A helical minibinder against a zinc-finger protein from Ignavibacterium

The surface covered by the binder combined beta strands, neighbouring loops and a helical stretch near the C-terminus of the target sequence, with nonpolar side chains lying among charged ones. It belonged to a transcription factor zinc-finger domain-containing protein from Ignavibacterium. The binder, a 93-residue miniprotein, met it mainly through its second and third helices. All structures and binding effects described here were computed, and none was measured.

Target sequence: MNCPFCKEPMIILELNKVEIDFCPNCSGIWLDEGELELLYSIDKSDSELQKLFQQTTSSKEKSYKCPICRKRMIKTQFSKTDLILDRCPQNHGIWFDKGELEKVLTIKSNSSSEKILSLLKDMFSYNKSQEAE

Starting binder sequence: GLSPKQRRELERLFREWDRAIAEFMRVARTSKDMDEVYAAHQRVIMALMRLLQSKLSPAQRRMVVATYREVSAIYRAVIKELKRQLRARGLIQ

Predicted complex (target, then binder):
């Protein structure tokens, strides 16, 4: 599976036993349909998270293509915030640019997602320590 | 190029990477405990992320990513086999 943004092959990482696709070049994350619910420890049939997404037409001029079906992704607004994400129109998954999954987990949180957010912060904190020198 | 300080830090990160992989490989060969395998794999992921955030050459980045793909394939195979064994013993569904 190739990154929707930089077109490089992605790798599979595991966040608290949930498999995610990660781009080692741009640090973007792809979650398959239902995987966001797994990060929250919510049943895939529960619509709680899906109700927070609203399709929008007032977004970036270009949208990326789904890494699975190659269809242009649709823009979706998260929780009435300024956070706009890319979603496959065939429901294959959601694309998160660098830092965007952390923002989602910050805006809507529970005990499970707090563990994931802490893990993500640990994963991405290294360069800040190096640059401070 | 890398400063001497940057070179020493990168060498430290590669040593941590090598240790994490060696421990994972030991655990993957010997462990019957899926949580032990998960934890060892997670330590490889953390070492990977530290390397990817450092100043790797293009060749080093390709090597690290390729090595991680091998680790990931072994991890998935080991977890699949441990689940099969536990199901055969009636310990999970």
């Amino acid at each position: 599976m190739n990154c929707p943004f930089c077109k490089e092959p992605m790798i599979i990482l595991e966040l608290n036993k949930v498999e995610i696709d990660f781009c080692p070049n741009c640090s973007g994350i792809w979650l398959d349909e239902g995987e966001l619910e797994l990060l929250y420890s919510i049943d895939k049939s529960d619509s709680e998270l899906q109700k927070l997404f609203q399709q929008t037409t007032s977004s970036k001029e270009k949208s990326y293509k789904c890494p699975i079906c190659r269809k242009r992704m649709i823009k979706t607004q998260f929780s009435k915030t300024d956070l706009i994400l890319d979603r496959c129109p065939q429901n294959h998954g959601i694309w998160f640019d660098k830092g965007e999954l952390e923002k989602v987990l910050t805006i809507k949180s529970n005990s499970s997602s707090e563990k994931i957010l802490s893990l993500l912060k640990d994963m991405f904190s290294y360069n800040k320590s190096q640059e401070a020198e | 190029g890398l400063s001497p300080k940057q070179r020493r830090e990168l060498e430290r990160l590669f040593r941590e990477w090598d240790r994490a992989i060696a421990e994972f490989m030991r655990v993957a060969r010997t462990s019957k405990d899926m949580d032990e395998v998960y934890a060892a794999h997670q330590r490889v992921i953390m070492a990977l992320m530290r390397l990817l955030q450092s100043k790797l050459s293009p060749a080093q980045r390709r090597m690290v990513v390729a090595t991680y793909r091998e680790v990931s394939a072994i991890y998935r195979a080991v977890i699949k086999e441990l689940k099969r064994q536990l199901r055969a013993r009636g310990l999970i569904q």

Each step made a substitution in the baseline, the best design up to that point, and was judged against it.

The first step, L48R in helix 2, was predicted to be severely damaging. Leu48 had only grazed the target's Ile11 and Leu13, yet with arginine the binder could not be placed reliably. A long, charged side chain probably fitted poorly beside these nonpolar residues.

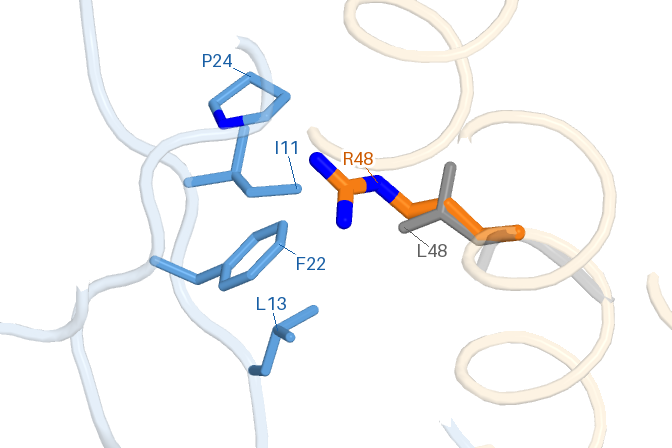
L48R laid onto the baseline pose near target Ile11, Leu13, Phe22 and Pro24, with the old side chain gray, the new one orange and target residues blue. In every panel, a dashed line is a polar contact in that particular model; the text follows the consensus of the predictions, so the two can differ.

Q42Y, also in helix 2, was predicted to be tolerated, without benefit. Glutamine had brushed the target's Glu14, Leu119 and Met123, whereas tyrosine rested against Leu119. The closer nonpolar contact apparently added little, and Gln42 stayed.

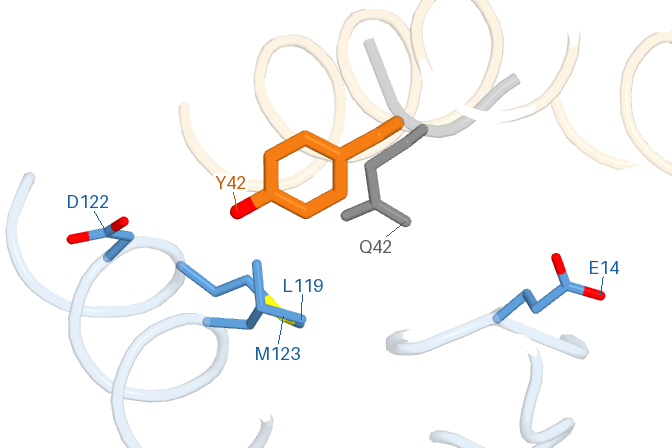
Q42Y with target Glu14, Leu119, Asp122 and Met123.

With I45N in the same helix, the modelled interaction got weaker. Isoleucine had nestled against the target's Leu13, but asparagine scarcely reached that residue or Glu14, and binder Tyr68 lost its hydrogen bond to the target's Ile12 backbone. A polar amide seemed a poor cover for leucine.

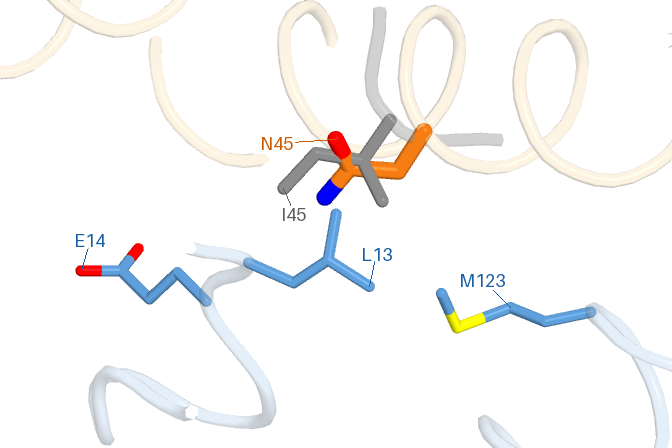
I45N with target Leu13, Glu14 and Met123.

Y75F in helix 3 was predicted to be advantageous and entered the baseline. Tyrosine had both lain against the target's Glu14 and hydrogen-bonded to it, while phenylalanine kept only the packing. The contacts alone did not explain the gain, though a hydrogen bond may fail to repay the cost of stripping water from its partners.

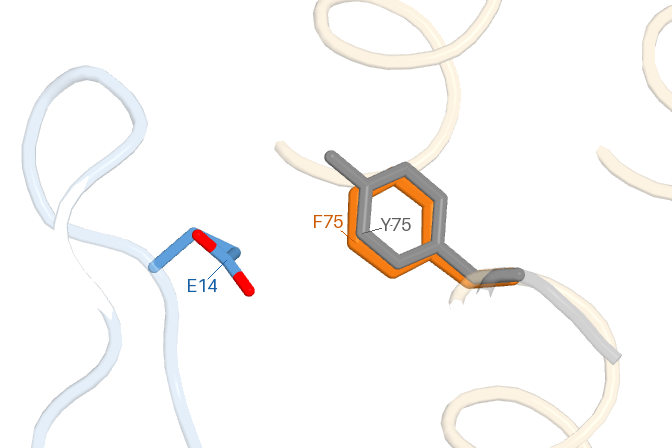
Y75F with target Glu14.

R61F, earlier in helix 3, was expected to hurt badly. Arginine had made only glancing contact with the target's Pro24, and the phenylalanine variant yielded no dependable model of the complex. A bulky, wholly nonpolar ring may have been ill suited to this loop.

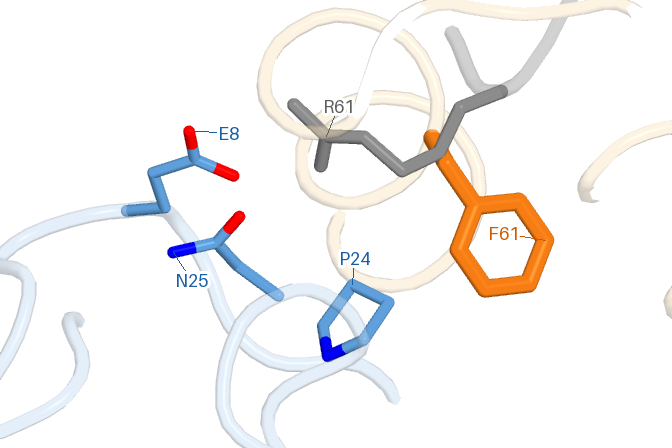
R61F laid onto the baseline pose near target Glu8, Pro24 and Asn25.

R61A at the same position underperformed in silico. Alanine made no lasting contact with the target, and binder Ile45 lost the packing it had by then made against target Glu14. Simply removing bulk did not help, suggesting that some reach toward the loop mattered.

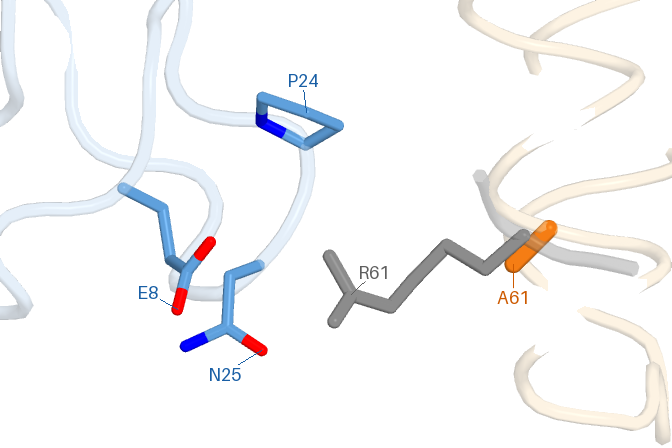
R61A with target Glu8, Pro24 and Asn25.

Q53N in helix 2 left predicted binding about the same and was not retained. Glutamine had hydrogen-bonded to the target backbone at Met123 and Tyr126 and leaned on Phe124. Asparagine kept the Met123 bond and lay against the target's Asn127, so the shorter amide appeared to be an adequate stand-in.

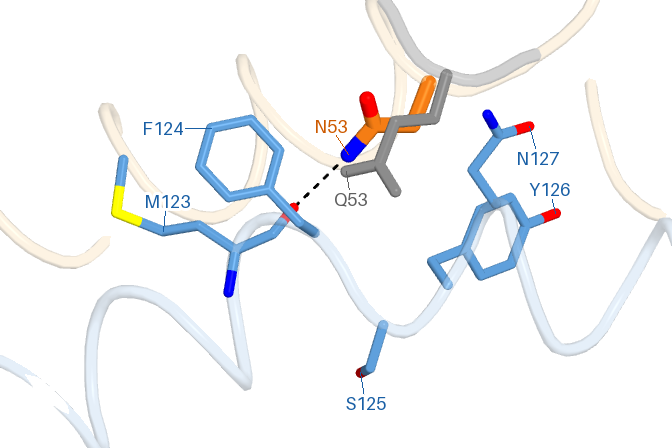
Q53N with target Met123 through Asn127.

The Y38Q variant, altered near the start of helix 2, was predicted to bind more weakly. Both side chains lay against the target's Lys17, and the variant even added contacts from binder Glu9 to target Tyr126 and from binder Gln53 to target Asn127. The contacts thus left the loss unexplained, although a flat ring may cover the hydrocarbon stem of lysine better.

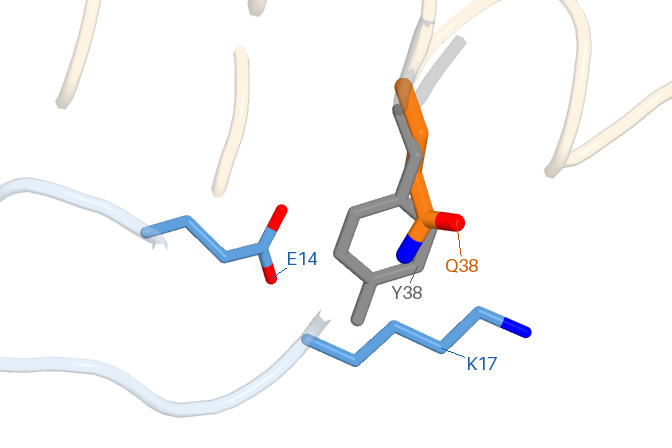
Y38Q with target Glu14 and Lys17.

Q53I, back along helix 2, was predicted to be highly damaging. No trustworthy arrangement of the complex emerged. Unlike glutamine and asparagine, isoleucine has no side-chain group that can hydrogen-bond to the target's Met123 backbone, and its branched shape may also have crowded the site.

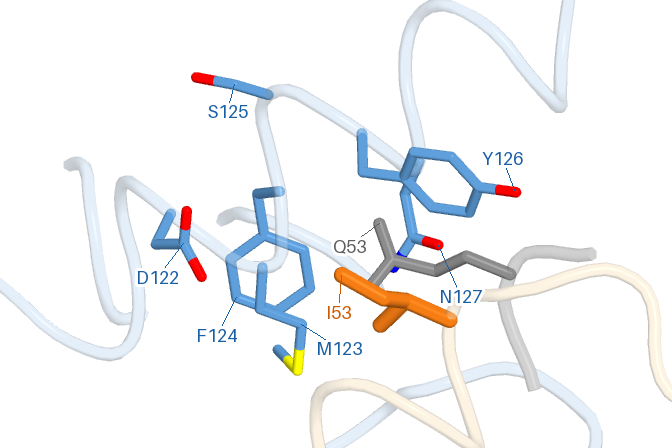
Q53I with target Asp122 through Asn127.

Y68M in helix 3 made the modelled interaction much weaker. Tyrosine had covered the target's Ile11 and Leu13 while bonding to the Ile12 backbone, and methionine retained only Ile11. Binder Ser72 took up a bond to that backbone, among other new contacts, but binder Glu9 and Leu13 let go of target Tyr126, and binder Gln53 lost its bond to target Met123. The tyrosine seemed to help seat distant parts of the interface.

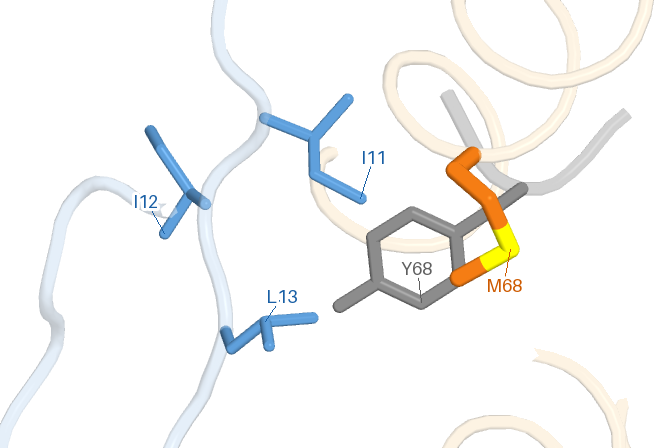
Y68M with target Ile11, Ile12 and Leu13.

M49I in helix 2 underperformed greatly in silico. Methionine had spanned the target's Phe22, Met123 and Phe124, whereas isoleucine reached only Met123. Binder Gln53 also lost its bonds to the target backbone, although binder Gln42 settled against target Leu119. The long, flexible methionine probably bridged strand and helix in a way that a short, branched side chain could not.

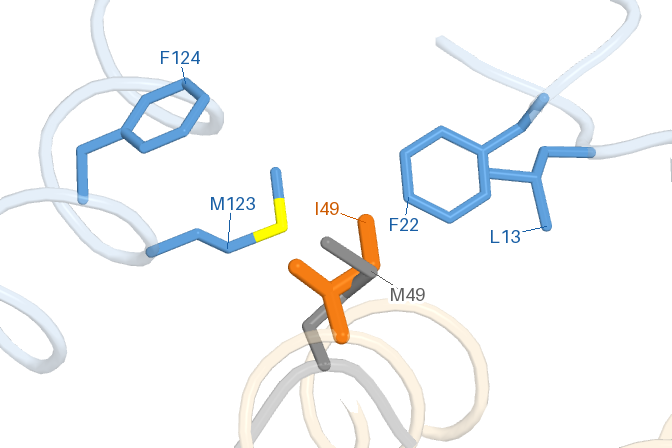
M49I with target Leu13, Phe22, Met123 and Phe124.

F75W in helix 3 was expected to hurt. Tryptophan lay on the target's Glu14 as phenylalanine had, and binder Tyr38 gained contact there too, so no missing contact accounted for the outcome. Taken with tyrosine, it suggested a preference for a compact ring without a polar group.

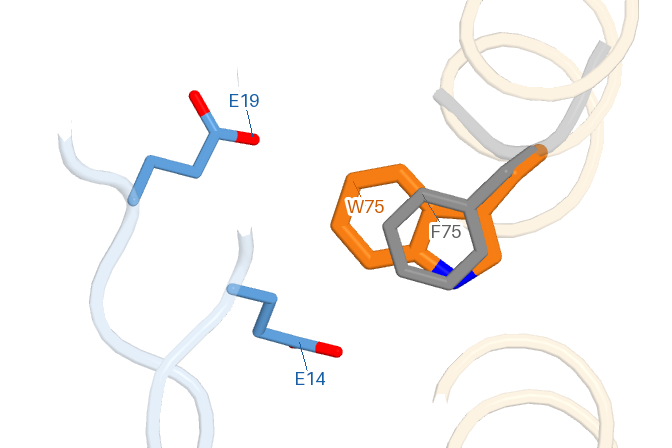
F75W with target Glu14 and Glu19.

With Y68I, the binder was predicted to bind far more weakly. Isoleucine met the target's Ile11 and Pro24 but gave up Leu13 and the Ile12 backbone, and the whole binder shifted. Among the accompanying changes, binder Tyr38 moved from target Lys17 to Glu14 and Glu19, and binder Met46 left target Asp122. Nonpolar character alone appeared insufficient to hold helix 3 in place.

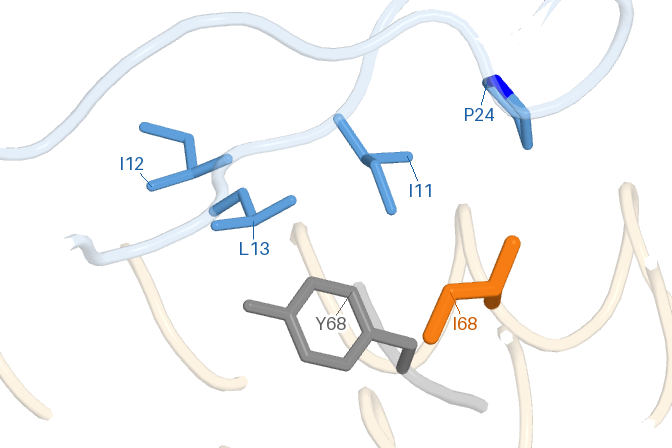
Y68I with target Ile11, Ile12, Leu13 and Pro24.

The R61H variant was predicted to bind more tightly and became the baseline, with Phe75 retained. Where arginine had skimmed the target's Pro24, histidine sat against it and hydrogen-bonded both to its backbone and to the neighbouring Asn25. A small polar ring plausibly supplied a mix of close fit and hydrogen bonding that arginine, phenylalanine and alanine had not. The gain came despite the loss of the bond from binder Gln53 to the target's Tyr126 backbone.

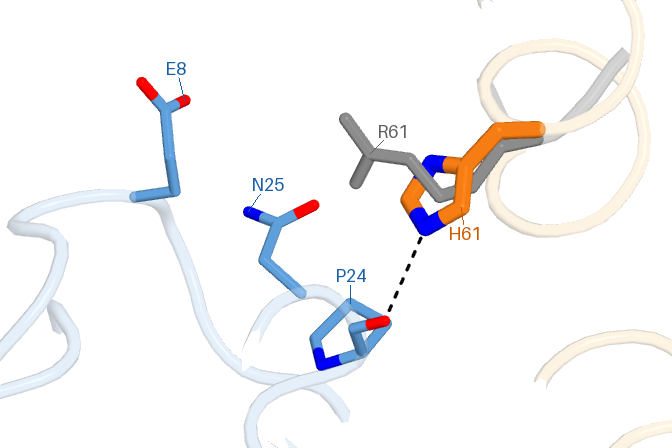
R61H with target Glu8, Pro24 and Asn25.

Y68R was predicted to be severely damaging. Tyrosine had fitted along the target strand from Ile11 to Leu13, but with arginine the binder found no convincing placement. Exchanging a rigid ring for a flexible cation probably suited this nonpolar patch poorly.

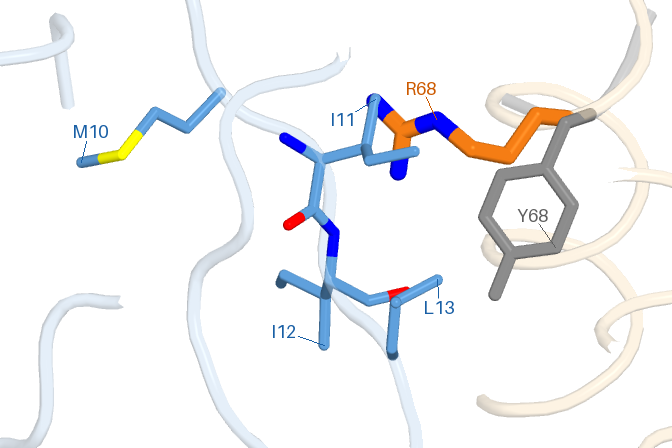
Y68R laid onto the baseline pose near target Met10 through Leu13.

At the next position in helix 3, R69E weakened the modelled interaction. Glutamate still lay against the target's Ile11 but lacked arginine's hydrogen bond to the Met10 backbone, presumably because a carboxylate cannot donate to a carbonyl. New bonds from binder Gln53 to target Tyr126 and Asn127 did not make up the difference.

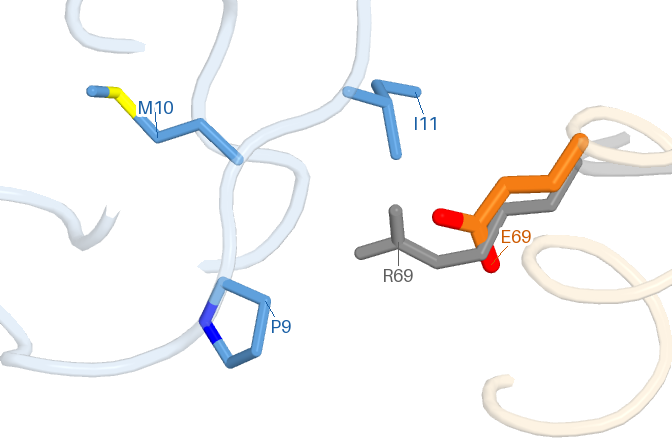
R69E with target Pro9, Met10 and Ile11.

Y68E underperformed the baseline in silico. Glutamate only brushed the target's Ile11 and Ile12, forfeiting tyrosine's packing and backbone bond. Nearby, binder Tyr38 replaced binder Ile45 against target Glu14. The missing ring and hydroxyl were the likely cause, but the contacts did not show why this penalty was milder than the others at position 68.

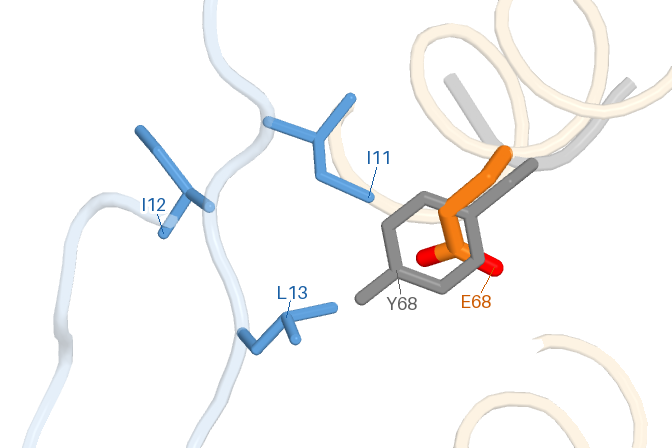
Y68E with target Ile11, Ile12 and Leu13.

E9D in helix 1 was predicted to be neutral and was not carried forward. In this baseline Glu9 hardly reached the target's Tyr126, and aspartate instead hydrogen-bonded to target Gln130. Such a peripheral bond probably offered little over contact with water.

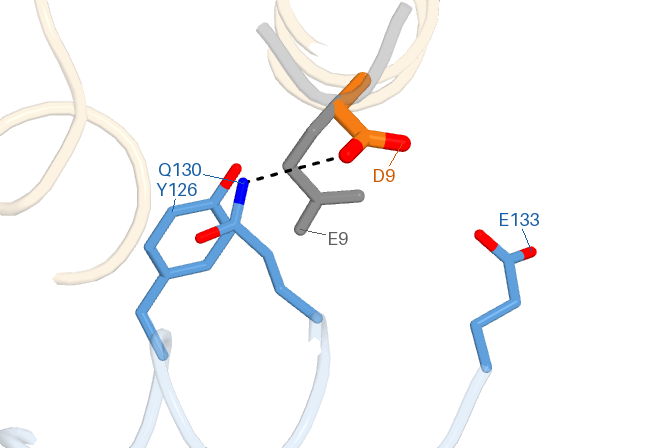
E9D with target Tyr126, Gln130 and Glu133.

The best design overall carried Y75F and R61H. It was predicted to bind far more tightly than the starting design, and its interface was modelled with confidence.

Final binder sequence: GLSPKQRRELERLFREWDRAIAEFMRVARTSKDMDEVYAAHQRVIMALMRLLQSKLSPAQHRMVVATYREVSAIFRAVIKELKRQLRARGLIQ

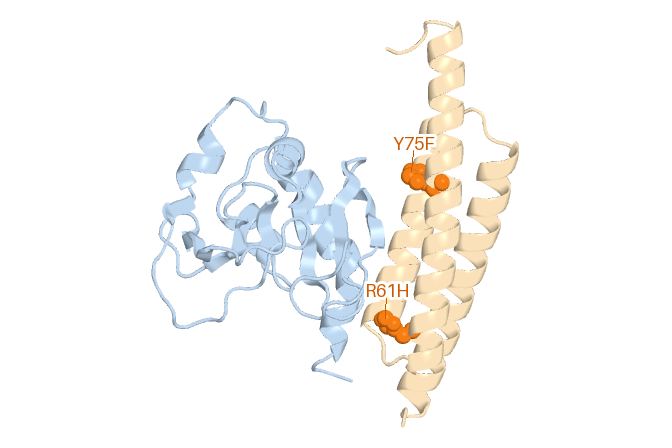
The whole final complex, with the target pale blue, the binder pale orange and the side chains changed by Y75F and R61H as orange spheres.

The predictions favored a nonpolar centre flanked by hydrogen bonds to the target backbone. On binder helix 2, this meant a nonpolar Ile45 against target Leu13, a long, flexible Met49 across target Phe22, Met123 and Phe124, an amide at position 53 for the target's Met123 backbone, and an aromatic Tyr38 along target Lys17. On helix 3, it meant Tyr68 to both cover and bond to the target strand at Ile11 through Leu13, a donor such as Arg69 for the target's Met10 backbone, His61 at the target's Pro24 and Asn25, and the plain ring of Phe75 beside target Glu14.

Binder positions 9 and 42 accepted the substitutions tried without predicted benefit. The models disfavored arginine at binder position 48, a polar amide at 38 or 45, the branched isoleucine at 49 or 53, phenylalanine or alanine at 61, an acid at 69, tryptophan at 75 and every tested replacement of Tyr68.